The target was coiled-coil domain-containing protein 25.

Target sequence: MVFYFTSSSVNSSAYTIYMGKDKYENEDLIKYGWPEDIWFHVDKLSSAHVYLRLHKGEKIEDIPKEVLMDCAHLVKANSIQGCKMNNVNVVYTPWSNLKKTADMDVGQIGFHRQKDVKIVTVEKKVNEILNRLEKTKMERFPDLEAEKECRDHEERNEKKAQIQEMKRREKEEMKKKREMDELRSYSSLMKVENMSSNQDGNDSDEFM

Starting nanobody, numbered sequentially along the chain: EVQLVESGGGLVQAGGSLRLSCVASGISLKGLILAWYRQPPGNERDWVATIYETQRNYADSVKGRFTVSRDNAKNTLYLQMNSLEPEDTATYYCWDDIHQIWGQGTLVTVSS

Co-folded model of the target and the binder:
Amino acid sequence: MVFYFTSSSVNSSAYTIYMGKDKYENEDLIKYGWPEDIWFHVDKLSSAHVYLRLHKGEKIEDIPKEVLMDCAHLVKANSIQGCKMNNVNVVYTPWSNLKKTADMDVGQIGFHRQKDVKIVTVEKKVNEILNRLEKTKMERFPDLEAEKECRDHEERNEKKAQIQEMKRREKEEMKKKREMDELRSYSSLMKVENMSSNQDGNDSDEFM
Amino acid sequence: EVQLVESGGGLVQAGGSLRLSCVASGISLKGLILAWYRQPPGNERDWVATIYETQRNYADSVKGRFTVSRDNAKNTLYLQMNSLEPEDTATYYCWDDIHQIWGQGTLVTVSS
């Protein structure tokens, strides 16, 4: 079971947030994460894993502050120790930076690049944030593998369409260049014929 | 190619009703979390309603007046809007919360 939330404050775009409840659900979420997903966890304490799904092309630096705080407050509230504390540090990093090797136990996770791990502090619980998120809460039993394959398939299709459009534009530009060069040559020939001829026509019927 | 296409918008008098549709192509709506949003002229986009299976949530401003539903056989999401008010004037968007896909929107204008 996976919990889904939406960051839907007045000033933010719609962002999908999802959360695993236990360490076994979290293993599947790590396995089938998306390149667009940002992982959130309470620093140095046990907590839920919270994921923010960015829009395509967005980077971790592009997260709106309000959305960032929604995620940070949510993960803090879902930490047995962290929910009781003030000034809790929350770490976040792209899903692709999570390192899970075969020799790691359930609940263990590392990072490929520590410098890509960011930190934000939650000073205290804010009930307005948590209540707003709770109103959007949905409980799903997703087919995570199928959803990731669908996402990857759509990305491949988009790349193919972009390449085809680039090739079409190149052909049209080359065609326009040839047509312009031909018109210049034809115009030059017509000027030469007009200057050299006060005699009966050398006009070509093929232009009629 | 995955597309969501809204329809059913138009001009309606206050107190009237409208039903919006969002037809999906290239993806099945079954098992997805789906939502309606609206953007009033010159304002930010606001959440209206969310549906997942039998679960439905509404913004306080539309509770009791709006109903979200879907028909999986027609691959269509609906928003039934009753007792419309001038403040409901907006462009209405459907949203696939799982794949983060917007529709193109349909304009609803409520006149007094």

All structures and binding outcomes described here were computed predictions, not measurements.

## Variant 1: Q55F and H99G

In the starting binder, Q55 in CDR2 lay against target M138, and H99 in CDR3 against target W34. Together, Q55F and H99G were predicted to weaken the interaction greatly. No reliable complex emerged, and the starting design stayed. Added bulk at 55 or a looser CDR3 could have been responsible.

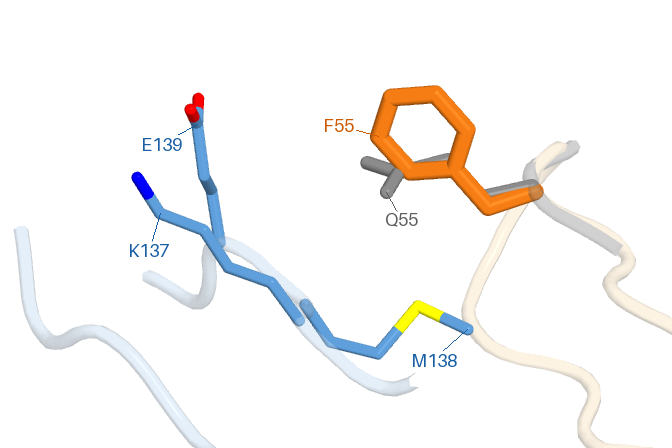
Q55F laid onto the earlier pose near target K137, M138 and E139, with the old side chain gray, the new one orange and target residues blue. The close-ups each come from a single predicted structure, whose polar contacts are dashed; the text follows the consensus of the predictions, so the two can differ.

## Variant 2: D97A

Binder D97 in CDR3 hydrogen-bonded to target T6, rested against target T16 and bonded to it through its own backbone. With D97A, predicted affinity improved greatly, and this became the best design so far.

Alanine kept only the backbone bond. Binder W95 gained contact with target T6, while binder Q100 lost its hold on target T16. The aspartate probably paid more to shed water against this uncharged patch than its hydrogen bond returned.

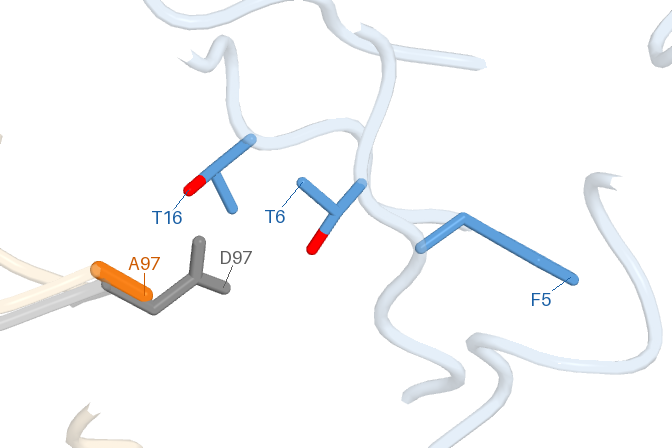
D97A beside target F5, T6 and T16.

## Variant 3: L32I and Y52H

Binder L32 in CDR1 only grazed target R140, while Y52 in CDR2 lay against target M138 and R140. The pair L32I and Y52H showed essentially no predicted change from the best design so far and was not kept.

I32 remained peripheral. H52 held both contacts and added a hydrogen bond to the target E139 backbone. Binder Q100 gained bonds to the backbone of target T16 and L54, and binder V2 left target E154. A different flat ring seemed adequate at 52.

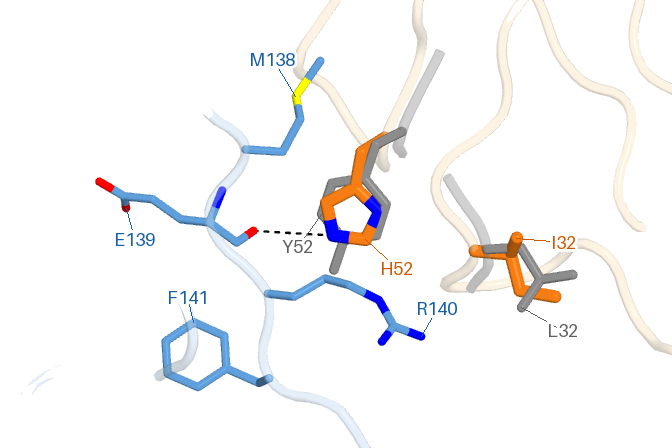
Y52H and L32I with target M138, E139, R140 and F141.

## Variant 4: I33V and A97T

Binder I33 in CDR1 touched target Y4, M138 and R140, and A97 made its backbone bond to target T16. I33V with A97T was expected to weaken the complex, so neither was carried forward.

V33 no longer reached Y4, and T97 added nothing to the backbone bond. New contacts from binder E44 to target N11, and from binder Y52 and Q55 to target E139, did not compensate. The shorter side chain at 33 was a plausible cause, though threonine may have contributed.

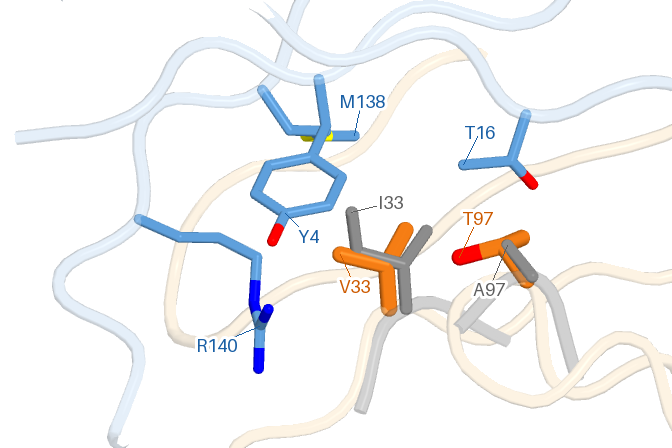
I33V and A97T with target Y4, T16, M138 and R140.

## Variant 5: N57D and I98V

Binder N57 in CDR2 brushed target K135 and M138. I98 in CDR3 sat against target Y4 and R140, and its backbone bonded to target R53. With N57D and I98V, the binder was predicted to grip far worse, and both were dropped.

The model could not place the binder with confidence. Valine may have underfilled the space beside Y4 and R140, but the new charge at 57 was not tested separately.

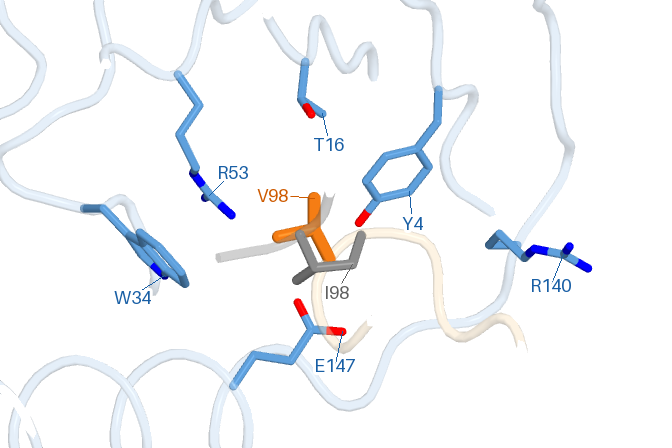
I98V with target Y4, T16, W34, R53, R140 and E147.

## Variant 6: T50K

Binder T50 in CDR2 touched target M138. T50K made no real difference to predicted binding and was not adopted.

Lysine kept that contact and added hydrogen bonds to target T6 and the target T136 backbone. The cost of confining a flexible, charged side chain may have cancelled their benefit.

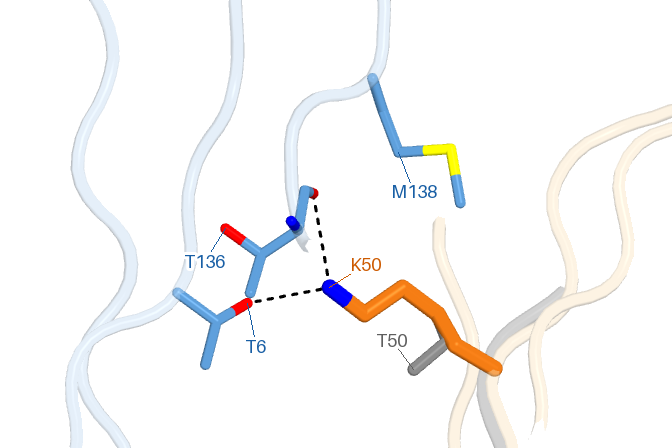
T50K with target T6, T136 and M138.

## Variant 7: I33E

Binder I33, which bridged target Y4, M138 and R140, became glutamate. The predicted effect was a much weaker interaction, and isoleucine stayed.

No dependable binding geometry was found. Although R140 might have seemed a salt-bridge partner, the site probably needed a nonpolar group against the tyrosine ring, the methionine and the arginine's hydrocarbon stem.

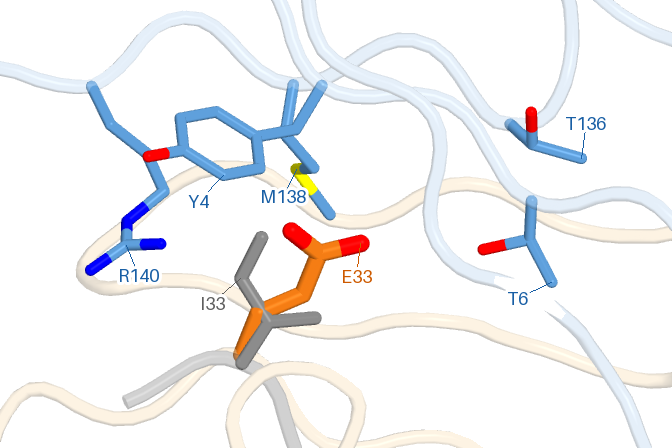
I33E with target Y4, T6, T136, M138 and R140.

## Variant 8: Y52P

Binder Y52, lying against target M138 and R140, became proline. Computed affinity fell below that of the best design so far, and the edit was discarded.

P52 touched only M138, and binder Q55 lost its own contact with that residue. Proline apparently lacked the reach to cover R140 and may also have distorted CDR2.

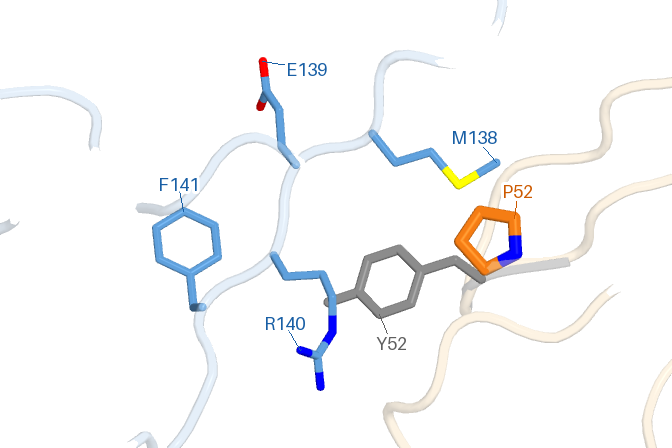
Y52P with target M138, E139, R140 and F141.

## Variant 9: Y52F

This edit removed only the hydroxyl from binder Y52, whose partners were target M138 and R140. Y52F was modelled as level with the best design so far, which kept its tyrosine.

Phenylalanine preserved both contacts. Taken with the histidine and proline variants, this suggested that the aromatic ring mattered and the hydroxyl was dispensable.

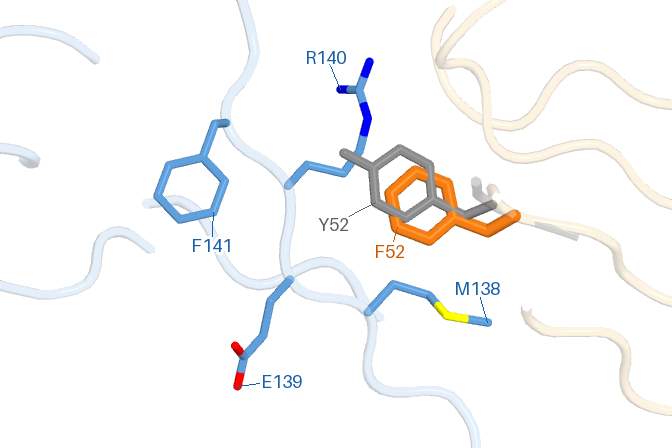
Y52F with target M138, E139, R140 and F141.

## Variant 10: I33G and T50M

Binder I33 and T50 both touched target M138, with I33 also meeting target Y4 and R140. I33G with T50M was expected to weaken the complex severely, and the pair was set aside.

The binder had no convincing placement. Glycine presumably left a cavity that methionine at 50 could not make up for, although their separate effects were unknown.

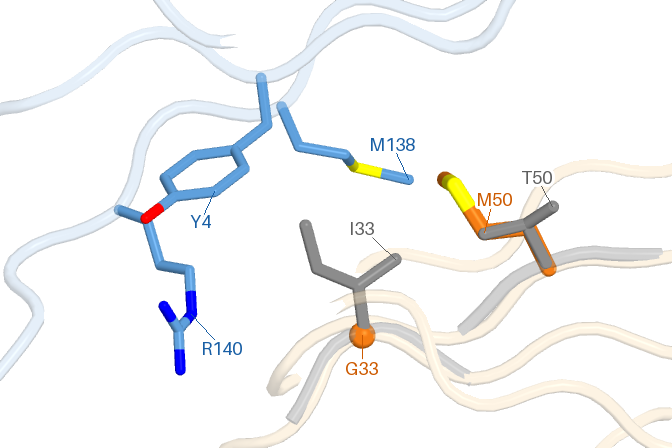
I33G and T50M laid onto the earlier pose near target Y4, M138 and R140.

## Variant 11: I33V and Y52D

Binder I33 and Y52 shared target M138 and R140, and I33 also reached target Y4. Carrying I33V and Y52D, the binder held the target far less well in the prediction, so neither was kept.

V33 retained only R140, and D52 only M138, with no salt bridge to the arginine. Binder Q100 gained bonds to the backbone of target T16 and L54, but these apparently could not offset the thinner nonpolar cover.

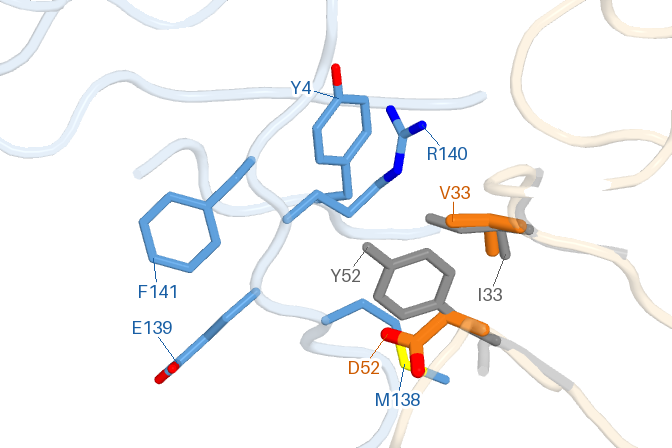
Y52D and I33V with target Y4, M138, E139, R140 and F141.

## Variant 12: I33A and N57D

Binder I33 was seated against target Y4, M138 and R140, while N57 only skimmed target K135 and M138. I33A with N57D gave a far worse predicted binder and was dropped.

No trustworthy complex was obtained. Lost bulk at 33 fitted the earlier results. N57D had again been paired with a shortened isoleucine, so its own effect remained unclear.

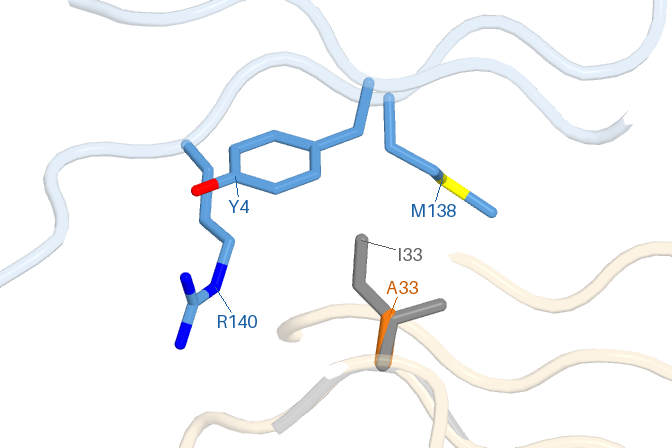
I33A laid onto the earlier pose near target Y4, M138 and R140.

## Variant 13: I33Q

Glutamine, polar but uncharged, replaced binder I33 amid target Y4, M138 and R140. I33Q was predicted to weaken the interaction sharply and was not retained.

Q33 touched only M138. Elsewhere, binder N57 settled against target M138, and binder Q55 and Q100 bonded to the backbone of target E139 and T16, respectively. Charge alone therefore seemed not to explain the glutamate result: the site appeared to need isoleucine's nonpolar bulk.

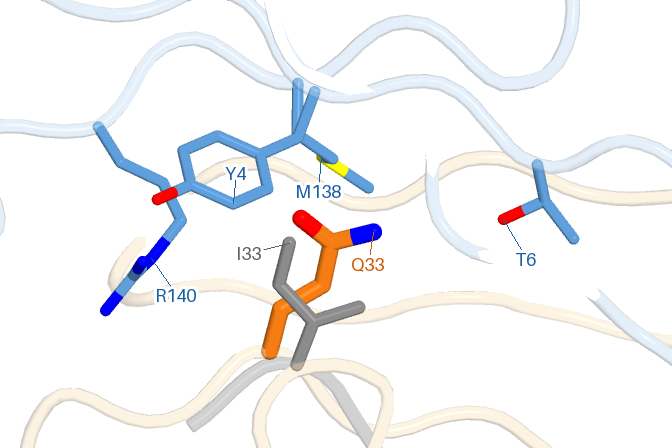
I33Q with target Y4, T6, M138 and R140.

## Variant 14: K30S and N57R

Binder K30 in CDR1 had no persistent target contact, and N57 lightly touched target K135 and M138. With K30S and N57R, predicted affinity rose, and both edits joined D97A in the best design so far.

S30 also stayed clear of the target. R57 lay along K135 and M138 and hydrogen-bonded to the target K137 backbone. Binder Y52 and Q55 engaged target E139, and binder D60 regained the salt bridge to target K135 seen at the start, while binder V2 lost target E154. Arginine's reach may have steadied this edge, but a contribution from K30S could not be excluded.

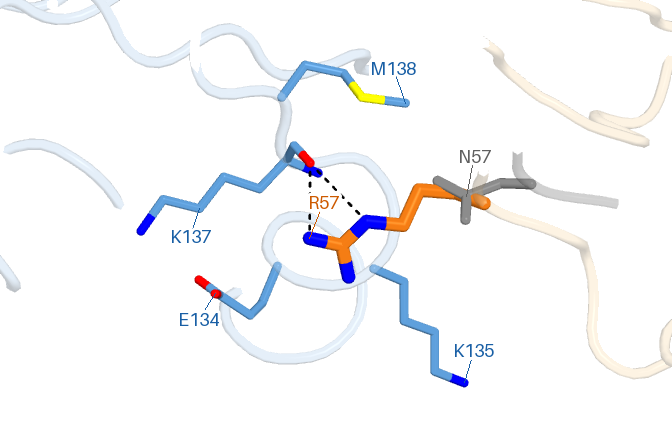
N57R with target E134, K135, K137 and M138.

## Variant 15: L34F and A97Q

Binder L34 in CDR1 made no lasting contact with the target, and A97 offered only its backbone bond to target T16. L34F with A97Q was a predicted improvement on the best design so far, and both were carried forward.

Q97 kept that bond, rested against T16 and hydrogen-bonded to target T6 and the target F5 backbone. Binder W47 gained target K135 and T136, and binder Q100 regained side-chain contact with T16. Glutamine plausibly supplied polar contacts without the original aspartate's charge. F34 stayed off the target but might have helped by reshaping the binder.

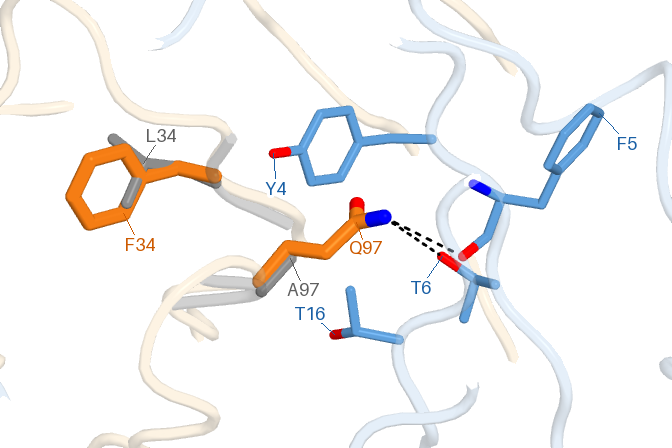
A97Q and L34F with target Y4, F5, T6 and T16.

## Variant 16: R56I and R57N

In CDR2, binder R56 grazed target M138, while R57 lay along target K135 and M138 and bonded to the target K137 backbone. R56I with R57N was expected to weaken the complex, and both arginines stayed.

I56 remained marginal. N57 kept M138 and bonded to the backbone of K135 and K137, but no longer lay along K135. This was consistent with a benefit from the long side chain at 57, without ruling out a cost from R56I.

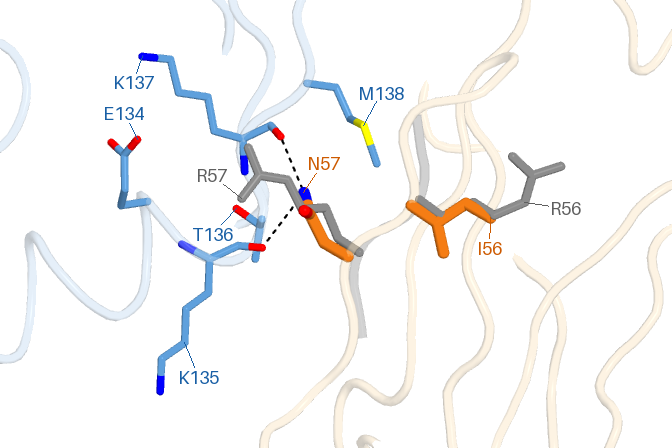
R57N and R56I with target E134, K135, T136, K137 and M138.

## Variant 17: I98L

Binder I98 fitted against target Y4 and R140, with a backbone bond to target R53. With I98L, the modelled grip was far poorer, and the edit was not kept.

Leucine lost all of those contacts and touched target E147 instead. Since the two residues are isomers, the position of the branch probably mattered, either for the fit or for the shape of CDR3.

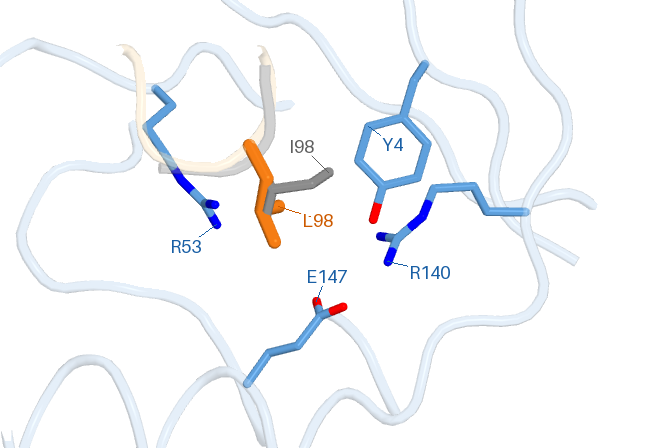
I98L with target Y4, R53, R140 and E147.

## Variant 18: Y52K and W95Y

Binder Y52 covered target M138, E139 and R140, and W95 in CDR3 rested on target T6 and A14. Y52K with W95Y produced a much worse predicted binder, and neither was adopted.

The binder's position could not be reliably modelled. Lysine removed a ring and brought positive charge near R140, while tyrosine offered less surface than tryptophan. Either could have caused the loss.

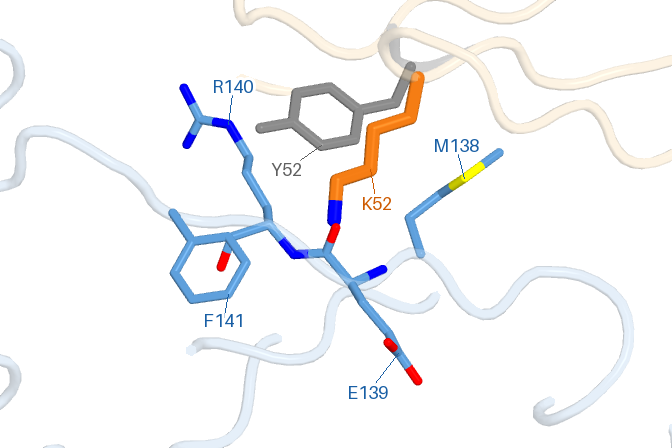
Y52K laid onto the earlier pose near target M138, E139, R140 and F141.

## The resulting design

The best design overall was variant 15, which differed from the start by K30S, L34F, N57R and D97Q. It was predicted to bind far better, with a confidently modelled interface.

Final sequence: EVQLVESGGGLVQAGGSLRLSCVASGISLSGLIFAWYRQPPGNERDWVATIYETQRRYADSVKGRFTVSRDNAKNTLYLQMNSLEPEDTATYYCWDQIHQIWGQGTLVTVSS

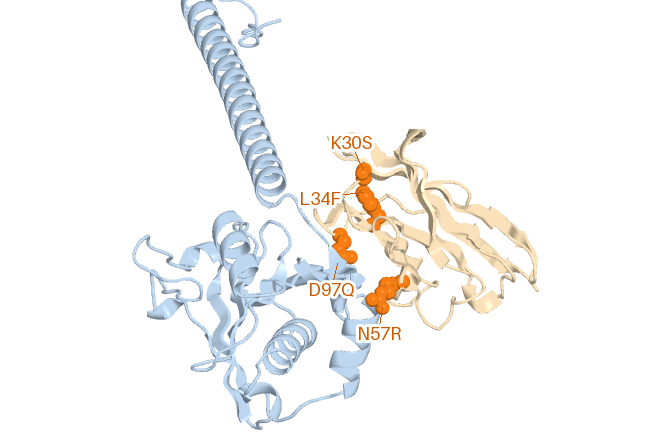
The whole final complex, with the target pale blue, the binder pale orange and side chains that differ from the start as orange spheres.

## What the predictions favored

The predictions favored nonpolar cover over target Y4, M138 and R140, supplied by isoleucine at binder 33 and 98 and an aromatic ring at 52. Every variant that replaced either isoleucine fared worse, even with leucine at 98. Tyrosine and phenylalanine were interchangeable at 52, and histidine appeared tolerated.

Beside target F5, T6 and T16, they favored an uncharged residue at binder 97: alanine over aspartate, then glutamine in combination with L34F. Along target K135 to M138, they favored the long arginine at binder 57, though it was never tested alone. Binder Y37, W95 and W102 around target A14, and Q100 near target R53 to H55, also carried the final interface, but their side-chain needs were largely unexplored.

The changes to avoid were small or polar residues at 33, reshaping 98, losing the ring at 52 and restoring the acid at 97. Extra hydrogen bonds, as with lysine at 50, did not by themselves improve predicted binding.